Mutations in a minibinder against an Alteromonas TonB C-terminal domain-containing protein

Target sequence: MRYLSLGLIIVSLSACESSQYRQPENTKFEQKVSKSHRDNNGVVRRFAPRYPISAAKTGEMGCATIEYVITPSLEITEMEVIDATAGHFAIESMKVIPKWKWSNLSGDVITSPVTRRTRFEFCLKDGSNNCTVEEVNKRTSCSGEDVVVAAGSVIRRR

Starting binder sequence: NKEKVFFFLLEDKNGELKSIQIIVENLDDNENQDIYLEAIDVKLEDELFDGLKEVLKEKGIEDGKISIDILKEFLKSRGFKILEEN

Structure prediction before any mutation:
Amino acid sequence: MRYLSLGLIIVSLSACESSQYRQPENTKFEQKVSKSHRDNNGVVRRFAPRYPISAAKTGEMGCATIEYVITPSLEITEMEVIDATAGHFAIESMKVIPKWKWSNLSGDVITSPVTRRTRFEFCLKDGSNNCTVEEVNKRTSCSGEDVVVAAGSVIRRR
Amino acid sequence: NKEKVFFFLLEDKNGELKSIQIIVENLDDNENQDIYLEAIDVKLEDELFDGLKEVLKEKGIEDGKISIDILKEFLKSRGFKILEEN
Repeated sequence: MRYLSLGLIIVSLSACESSQYRQPENTKFEQKVSKSHRDNNGVVRRFAPRYPISAAKTGEMGCATIEYVITPSLEITEMEVIDATAGHFAIESMKVIPKWKWSNLSGDVITSPVTRRTRFEFCLKDGSNNCTVEEVNKRTSCSGEDVVVAAGSVIRRR
Repeated sequence: NKEKVFFFLLEDKNGELKSIQIIVENLDDNENQDIYLEAIDVKLEDELFDGLKEVLKEKGIEDGKISIDILKEFLKSRGFKILEEN
């Protein structure tokens, strides 16, 4: 143990806690935003971003984590790239967030600006890869527990 | 060497949202047309490809040219509501 006071305990706890913004916790708002179900009980219907065309054609996979603010008027006002393996994944991820069906939220769910963080996984299916959340979580280099998978297949037919 | 990209936001019969991206390359060369599909539900891609080829053959569209109207009719025939397109 080359660093007793360097604190296996302090370093790992502090660094993880201070560098992972990933709160908000399990709130009613968190549950309502994370669903993609069409239920009109104030659940936001979400869909995947576009897969960047050049990435799809070259077989590139990756991720991006976007932090954004939802206002009581259901507008997305601030977006920030927290992590990204490539810029085109971040760009497509930021484009889709305002397009989600935020108007499905009832008017009293968001009473003050709410900061969210969503990780987008861009994954191409093949014979051994099904692009499940479990699979992408094993290899991801991006932060965030709220995951949206943009899963595609490259099928070439002539 | 030409390329066209079609994007659809769809709602399936269960009310789930899906996004489909169709990339068609080499539209002017029948022997080298490549079609890419991206969807949240992968099993849809194989049926989509086979169905697209049948529609193109039935409509007599030579050289694999695909119009957005043909794609819309095909997706509707498979039970999708088209919410957005471009």

The structures and outcomes described here are computed predictions, plausible but untested by experiment.

1. Q: With the starting binder as the parent, what does the loop mutation I40D do? A: Computed binding goes down. The binder's Ile40 rests against target Ala48, and aspartate replaces that nonpolar side chain with a short, charged one. The variant cannot be placed reliably on the target, so the cause is uncertain. The parent is kept.

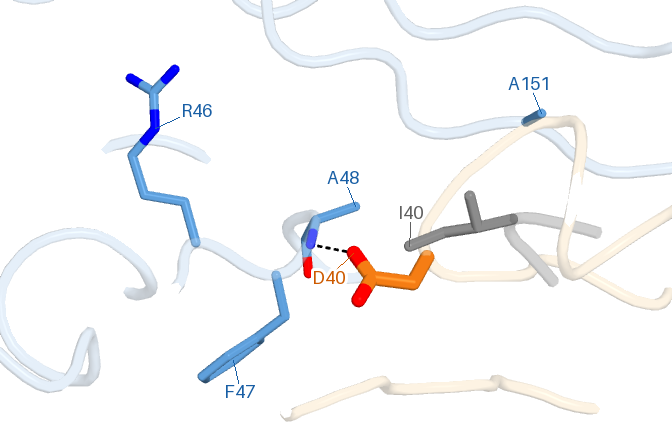
I40D, with the old side chain in gray, the new one in orange, and target Arg46, Phe47, Ala48 and Ala151 in blue. Here and below, any dashes link polar atoms that lie close in one sampled model; the description keeps to bonds found in a majority of the models.

2. Q: How does the parent respond to L17V, Q33D and D46W? A: Predicted affinity falls, and the mutations are dropped. In the binder's second strand, Leu17 lies against target Arg45 and Phe47, which a shorter valine may struggle to reach together. Binder Gln33 only grazes target Arg157 and Arg158, while binder Asp46 has no lasting contact. Without a dependable model of the complex, no single mutation can be blamed.

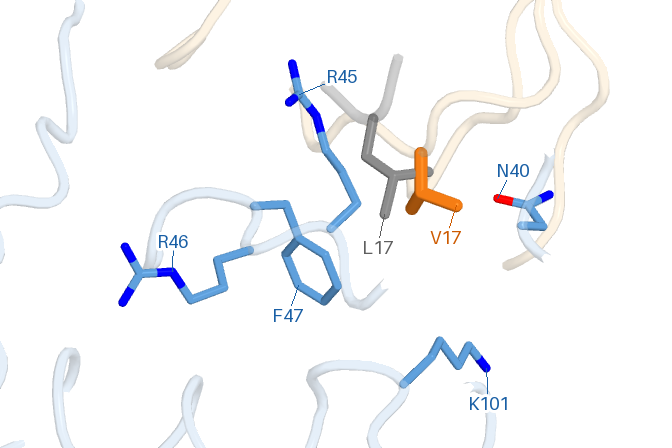
L17V beside target Arg45, Phe47 and Lys101.

3. Q: What follows from Y36N in the binder's third strand? A: It is predicted to be severely damaging. The parent's Tyr36 lies against target Lys57, Val154 and Arg156 and hydrogen-bonds to Arg156. Asparagine can also form hydrogen bonds, but probably cannot cover the surface that the ring spans. Its own contacts are unresolved, and tyrosine stays.

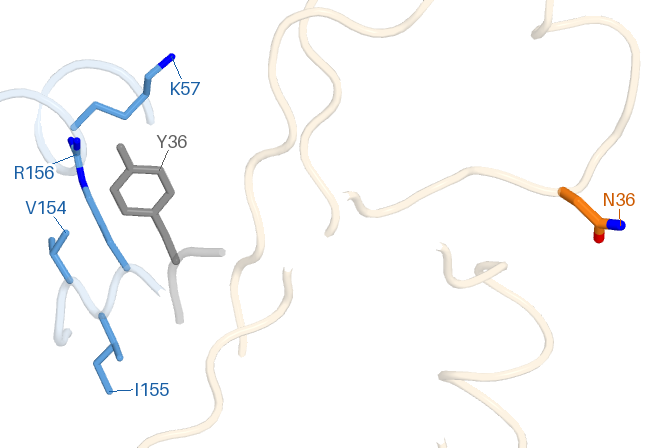
Y36N, overlaid on the parent's pose, with target Lys57, Val154 and Arg156.

4. Q: What is the combined effect of I23K, A39M and N86R? A: Computed binding drops steeply, so none is retained. Binder Ile23 makes a hydrophobic contact with target Ile53, binder Ala39 pairs its backbone with target Ala151, and binder Asn86 just brushes target Arg50. A charge beside Ile53 or extra bulk at the paired backbones could be responsible, but the variant has no reliable bound structure to check.

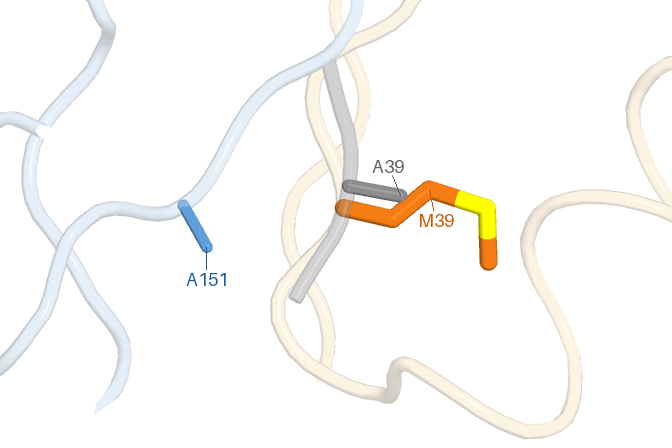
A39M next to target Ala151.

5. Q: How does a variant carrying E11K, E45D and F49V fare? A: It is predicted to impair binding and is set aside. The parent's Glu11 forms a salt bridge with target Arg45, which lysine would be expected to repel. In the binder's first helix, Glu45 touches target Ser153 and Phe49 touches target Ile155, and both replacements have less reach. Any of these could matter, as the variant's placement is uncertain.

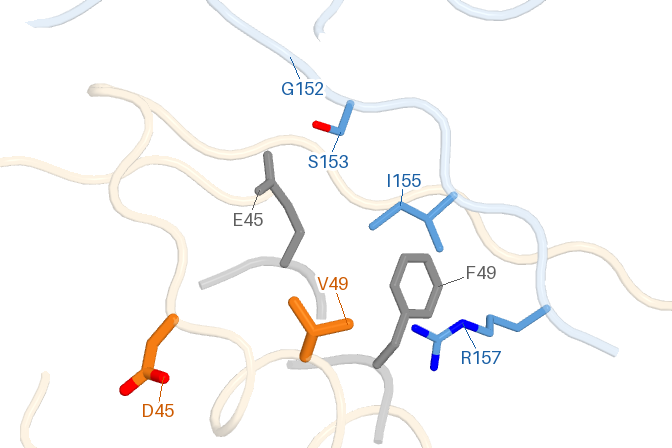
F49V and E45D, superimposed on the parent's pose, with target Gly152, Ser153 and Ile155.

6. Q: What happens with F7E and E84Q? A: Predicted affinity declines, and the parent stands. The mutations remove the ring that binder Phe7 lays against target Arg50 and the charge that binder Glu84 pairs with target Lys101. Glutamate at position 7 might in principle attract the arginine, but no trustworthy pose emerges to support this, and the two effects cannot be separated.

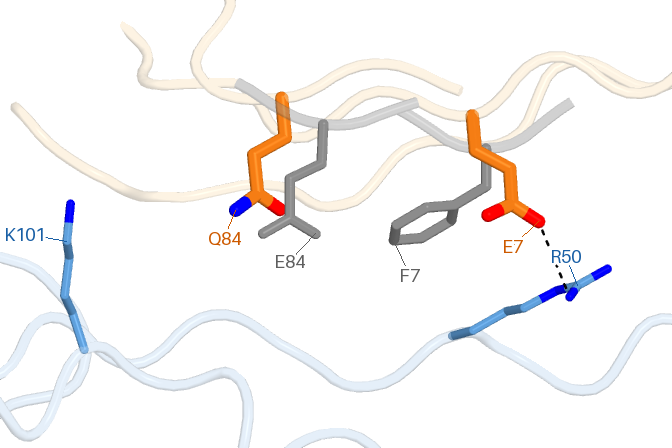
F7E and E84Q with target Arg50 and Lys101.

7. Q: What do E25A, E38P and E84M do together? A: They are predicted to impair binding greatly and are discarded. Binder Glu25 and Glu84 lose the charges behind their salt bridges to target Lys57 and Lys101, respectively. Binder Glu38 touches target Tyr51 and Gly152 and hydrogen-bonds to the Tyr51 backbone. Proline there may distort the third strand, which pairs with the target, although the variant's arrangement is too uncertain to confirm it.

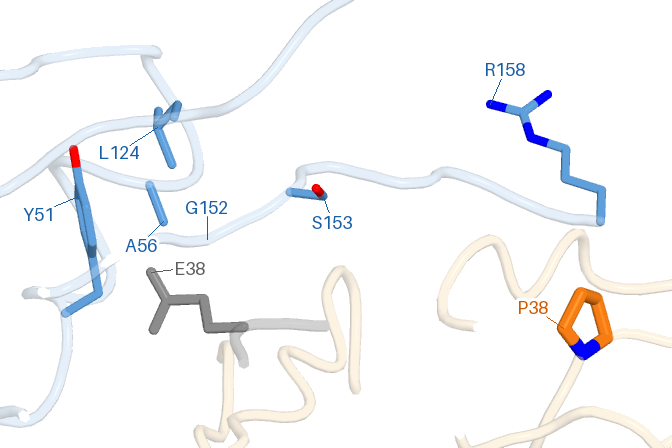
E38P, laid onto the parent's pose, with target Tyr51, Gly152 and Ser153.

8. Q: What does E45L in the binder's first helix do? A: Predicted affinity rises sharply. Where glutamate touches only target Ser153, leucine covers Ala151, Gly152 and Ser153. These small residues probably leave a shallow surface that suits a nonpolar side chain better than a charged one. Elsewhere, binder Ser19 gains contact with target Phe47, and binder Gln33 hydrogen-bonds to target Arg157. This variant becomes the parent.

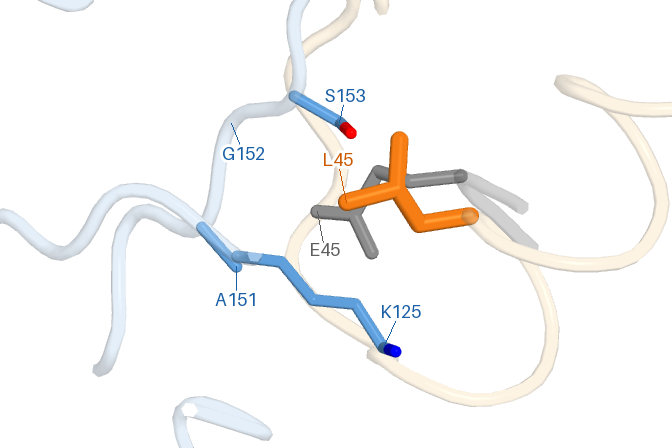
E45L, with the old binder laid onto the new pose, near target Ala151, Gly152 and Ser153.

9. Q: How does I40D behave in the parent that carries Leu45? A: Computed binding goes down by a wide margin. Binder Ile40 now sits against target Phe47, Ala48 and Val148, and giving up this hydrophobic patch may be costly when nothing else changes. The aspartate's contacts cannot be assigned with confidence, and the parent is unchanged.

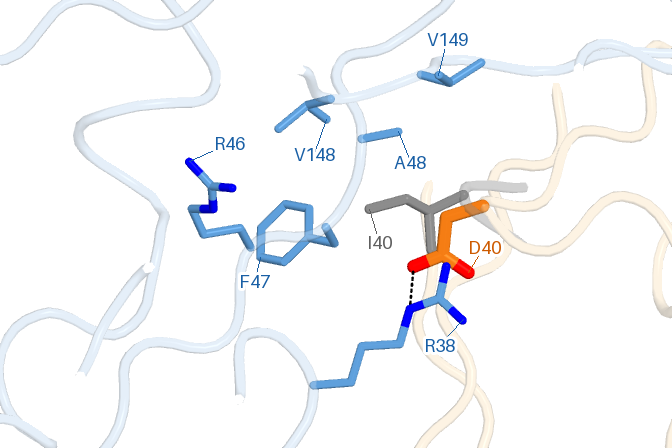
I40D among target Phe47, Ala48 and Val148.

10. Q: What results from pairing I40D with F49K? A: The pair is predicted to be highly advantageous. Binder Asp40 keeps only Ala48 of the target's hydrophobic patch. In the helix, binder Phe49 lies against target Ser153, Val154 and Ile155, whereas Lys49 retains the Ile155 contact and hydrogen-bonds to Ser153 and the Val154 backbone. Lysine plausibly fits because its long hydrocarbon stem ends in a hydrogen-bond donor. Comparison with variant 9 shows that F49K makes the difference when Asp40 is present, though it is never tested alone. Both mutations enter the parent.

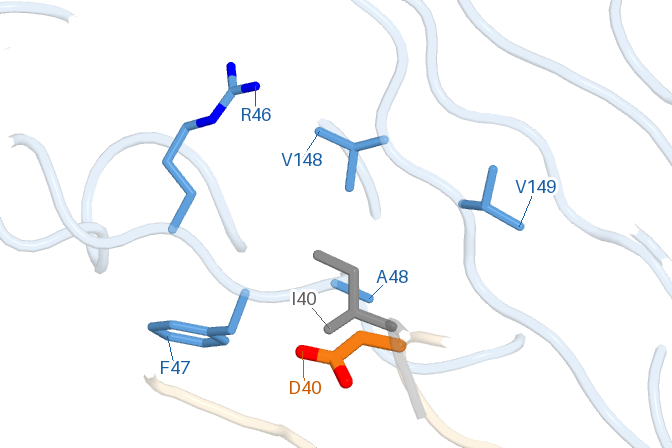
I40D with target Arg46, Phe47, Ala48 and Val148.

11. Q: How do S19F, E31G and E38F affect this parent? A: Computed binding goes up, and all three are carried forward. Binder Phe19 gives up serine's hydrogen bond to the target's Ala48 backbone, but extends its contact from Phe47 to Pro49 and Arg50. Binder Phe38 still touches target Tyr51 and Gly152 and adds Ala56. Binder loop position 31 hardly meets the target before or after. Broader packing by the rings is a reasonable explanation, though no mutation is isolated.

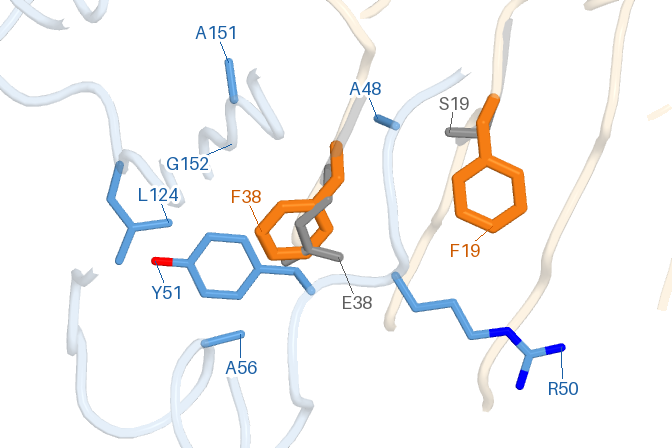
E38F and S19F with target Ala48, Arg50, Tyr51, Ala56 and Gly152.

12. Q: What comes of L17V, L45F and L52I? A: Predicted affinity falls steeply, and the leucines stay. Binder Val17 keeps target Arg45 but loses Phe47 and Lys101, while binder Ile52 loses leucine's contact with target Ile155. Binder Phe45 still meets target Gly152 and Ser153 but trades Ala151 for Lys125. The salt bridge from binder Glu11 to target Arg45 also disappears. The damage may be shared among these sites.

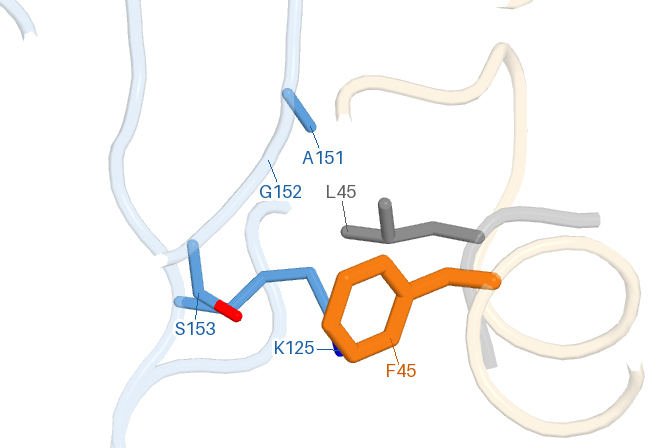
L45F beside target Lys125, Ala151, Gly152 and Ser153.

13. Q: What is the effect of D34W and I35W in the third strand? A: They are predicted to be damaging and are not adopted. Binder Trp34 touches target Val154 and Arg156 but cannot form aspartate's salt bridges to Arg156 and Arg158. Binder Trp35 preserves backbone pairing with target Ile155 and adds packing there, while binder Gln33 loses a hydrogen bond to target Arg157. The added bulk apparently does not repay the lost polar interactions along this arginine-rich end.

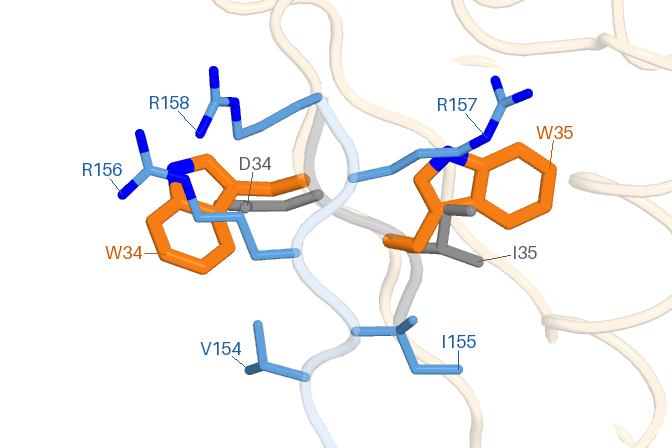
I35W and D34W with target Ile155, Arg156, Arg157 and Arg158.

14. Q: How does the combination of L9F and L45F fare? A: Computed binding goes far down, leaving the parent in place. Binder Phe9 touches target Phe47, as leucine does, and binder Phe45 again exchanges target Ala151 for Lys125. Binder Glu11, Gly15 and Leu17 all lose contacts with target Arg45. Since variant 12 shares L45F, the ring may be too large for that site, but both variants carry other mutations.

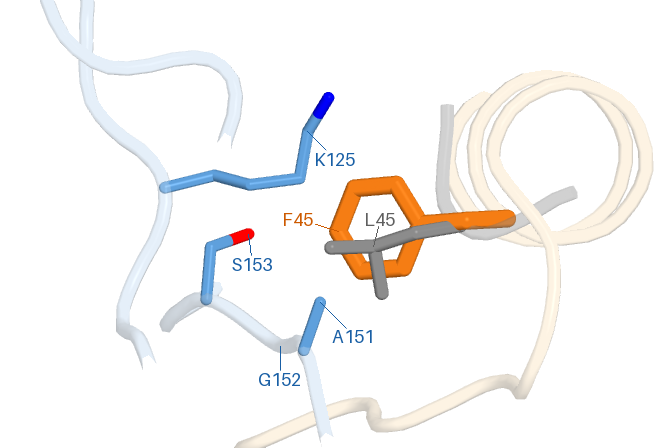
L45F with target Lys125 and Ala151 through Ser153.

15. Q: What does the loop mutation D40W do? A: It is predicted to impair binding severely. The parent's Asp40 touches target Ala48 and now hydrogen-bonds to its backbone. Tryptophan spreads over target Arg46, Phe47 and Ala48 but lacks that bond. The lost bond or an awkward fit may outweigh the wider contact, though the contacts alone do not settle it. Aspartate remains.

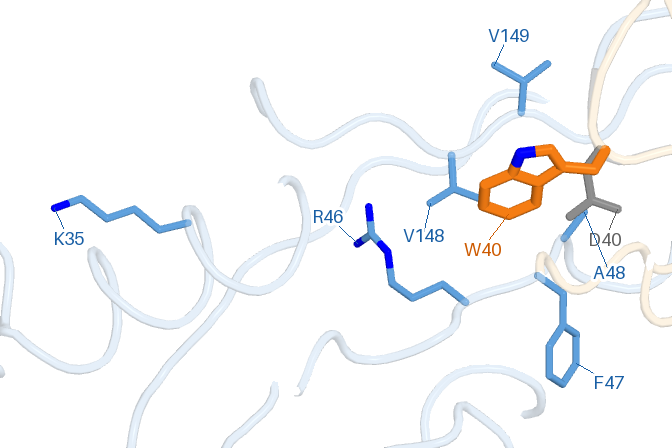
D40W near target Arg46, Phe47, Ala48 and Val148.

The best design overall is variant 11, which carries S19F, E31G, E38F, I40D, E45L and F49K and has far higher predicted affinity than the starting binder.

Its sequence: NKEKVFFFLLEDKNGELKFIQIIVENLDDNGNQDIYLFADDVKLLDELKDGLKEVLKEKGIEDGKISIDILKEFLKSRGFKILEEN

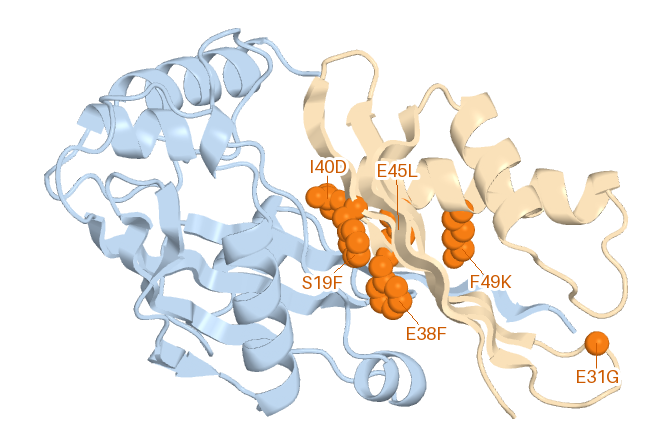
The final complex, with the target in pale blue, the binder in pale orange and the side chains that differ from the start as orange spheres.

Against this target, the predictions favor a binder strand whose backbone, at positions 33, 35, 37 and 39, pairs with target Arg157, Ile155, Ser153 and Ala151. Along that strand, binder Tyr36 matters greatly, probably for its ring. The neighboring helix does best with a medium-sized nonpolar leucine at 45, over target Ala151 to Ser153, and a lysine at 49 that both packs and donates hydrogen bonds.

With less certainty, since the mutations come in groups, the predictions favor aromatic rings at binder positions 19 and 38 and hydrophobic side chains at 7, 17, 23 and 52. They also favor acidic binder residues facing the target's basic ones: Glu11 at Arg45, Glu25 at Lys57, and Asp34 at Arg156 and Arg158.

The predictions argue against a small polar residue at binder position 36 and tryptophan at 40, where aspartate succeeds only alongside Lys49. More tentatively, they disfavor proline in the pairing strand, phenylalanine at 45 and trading salt bridges for bulk.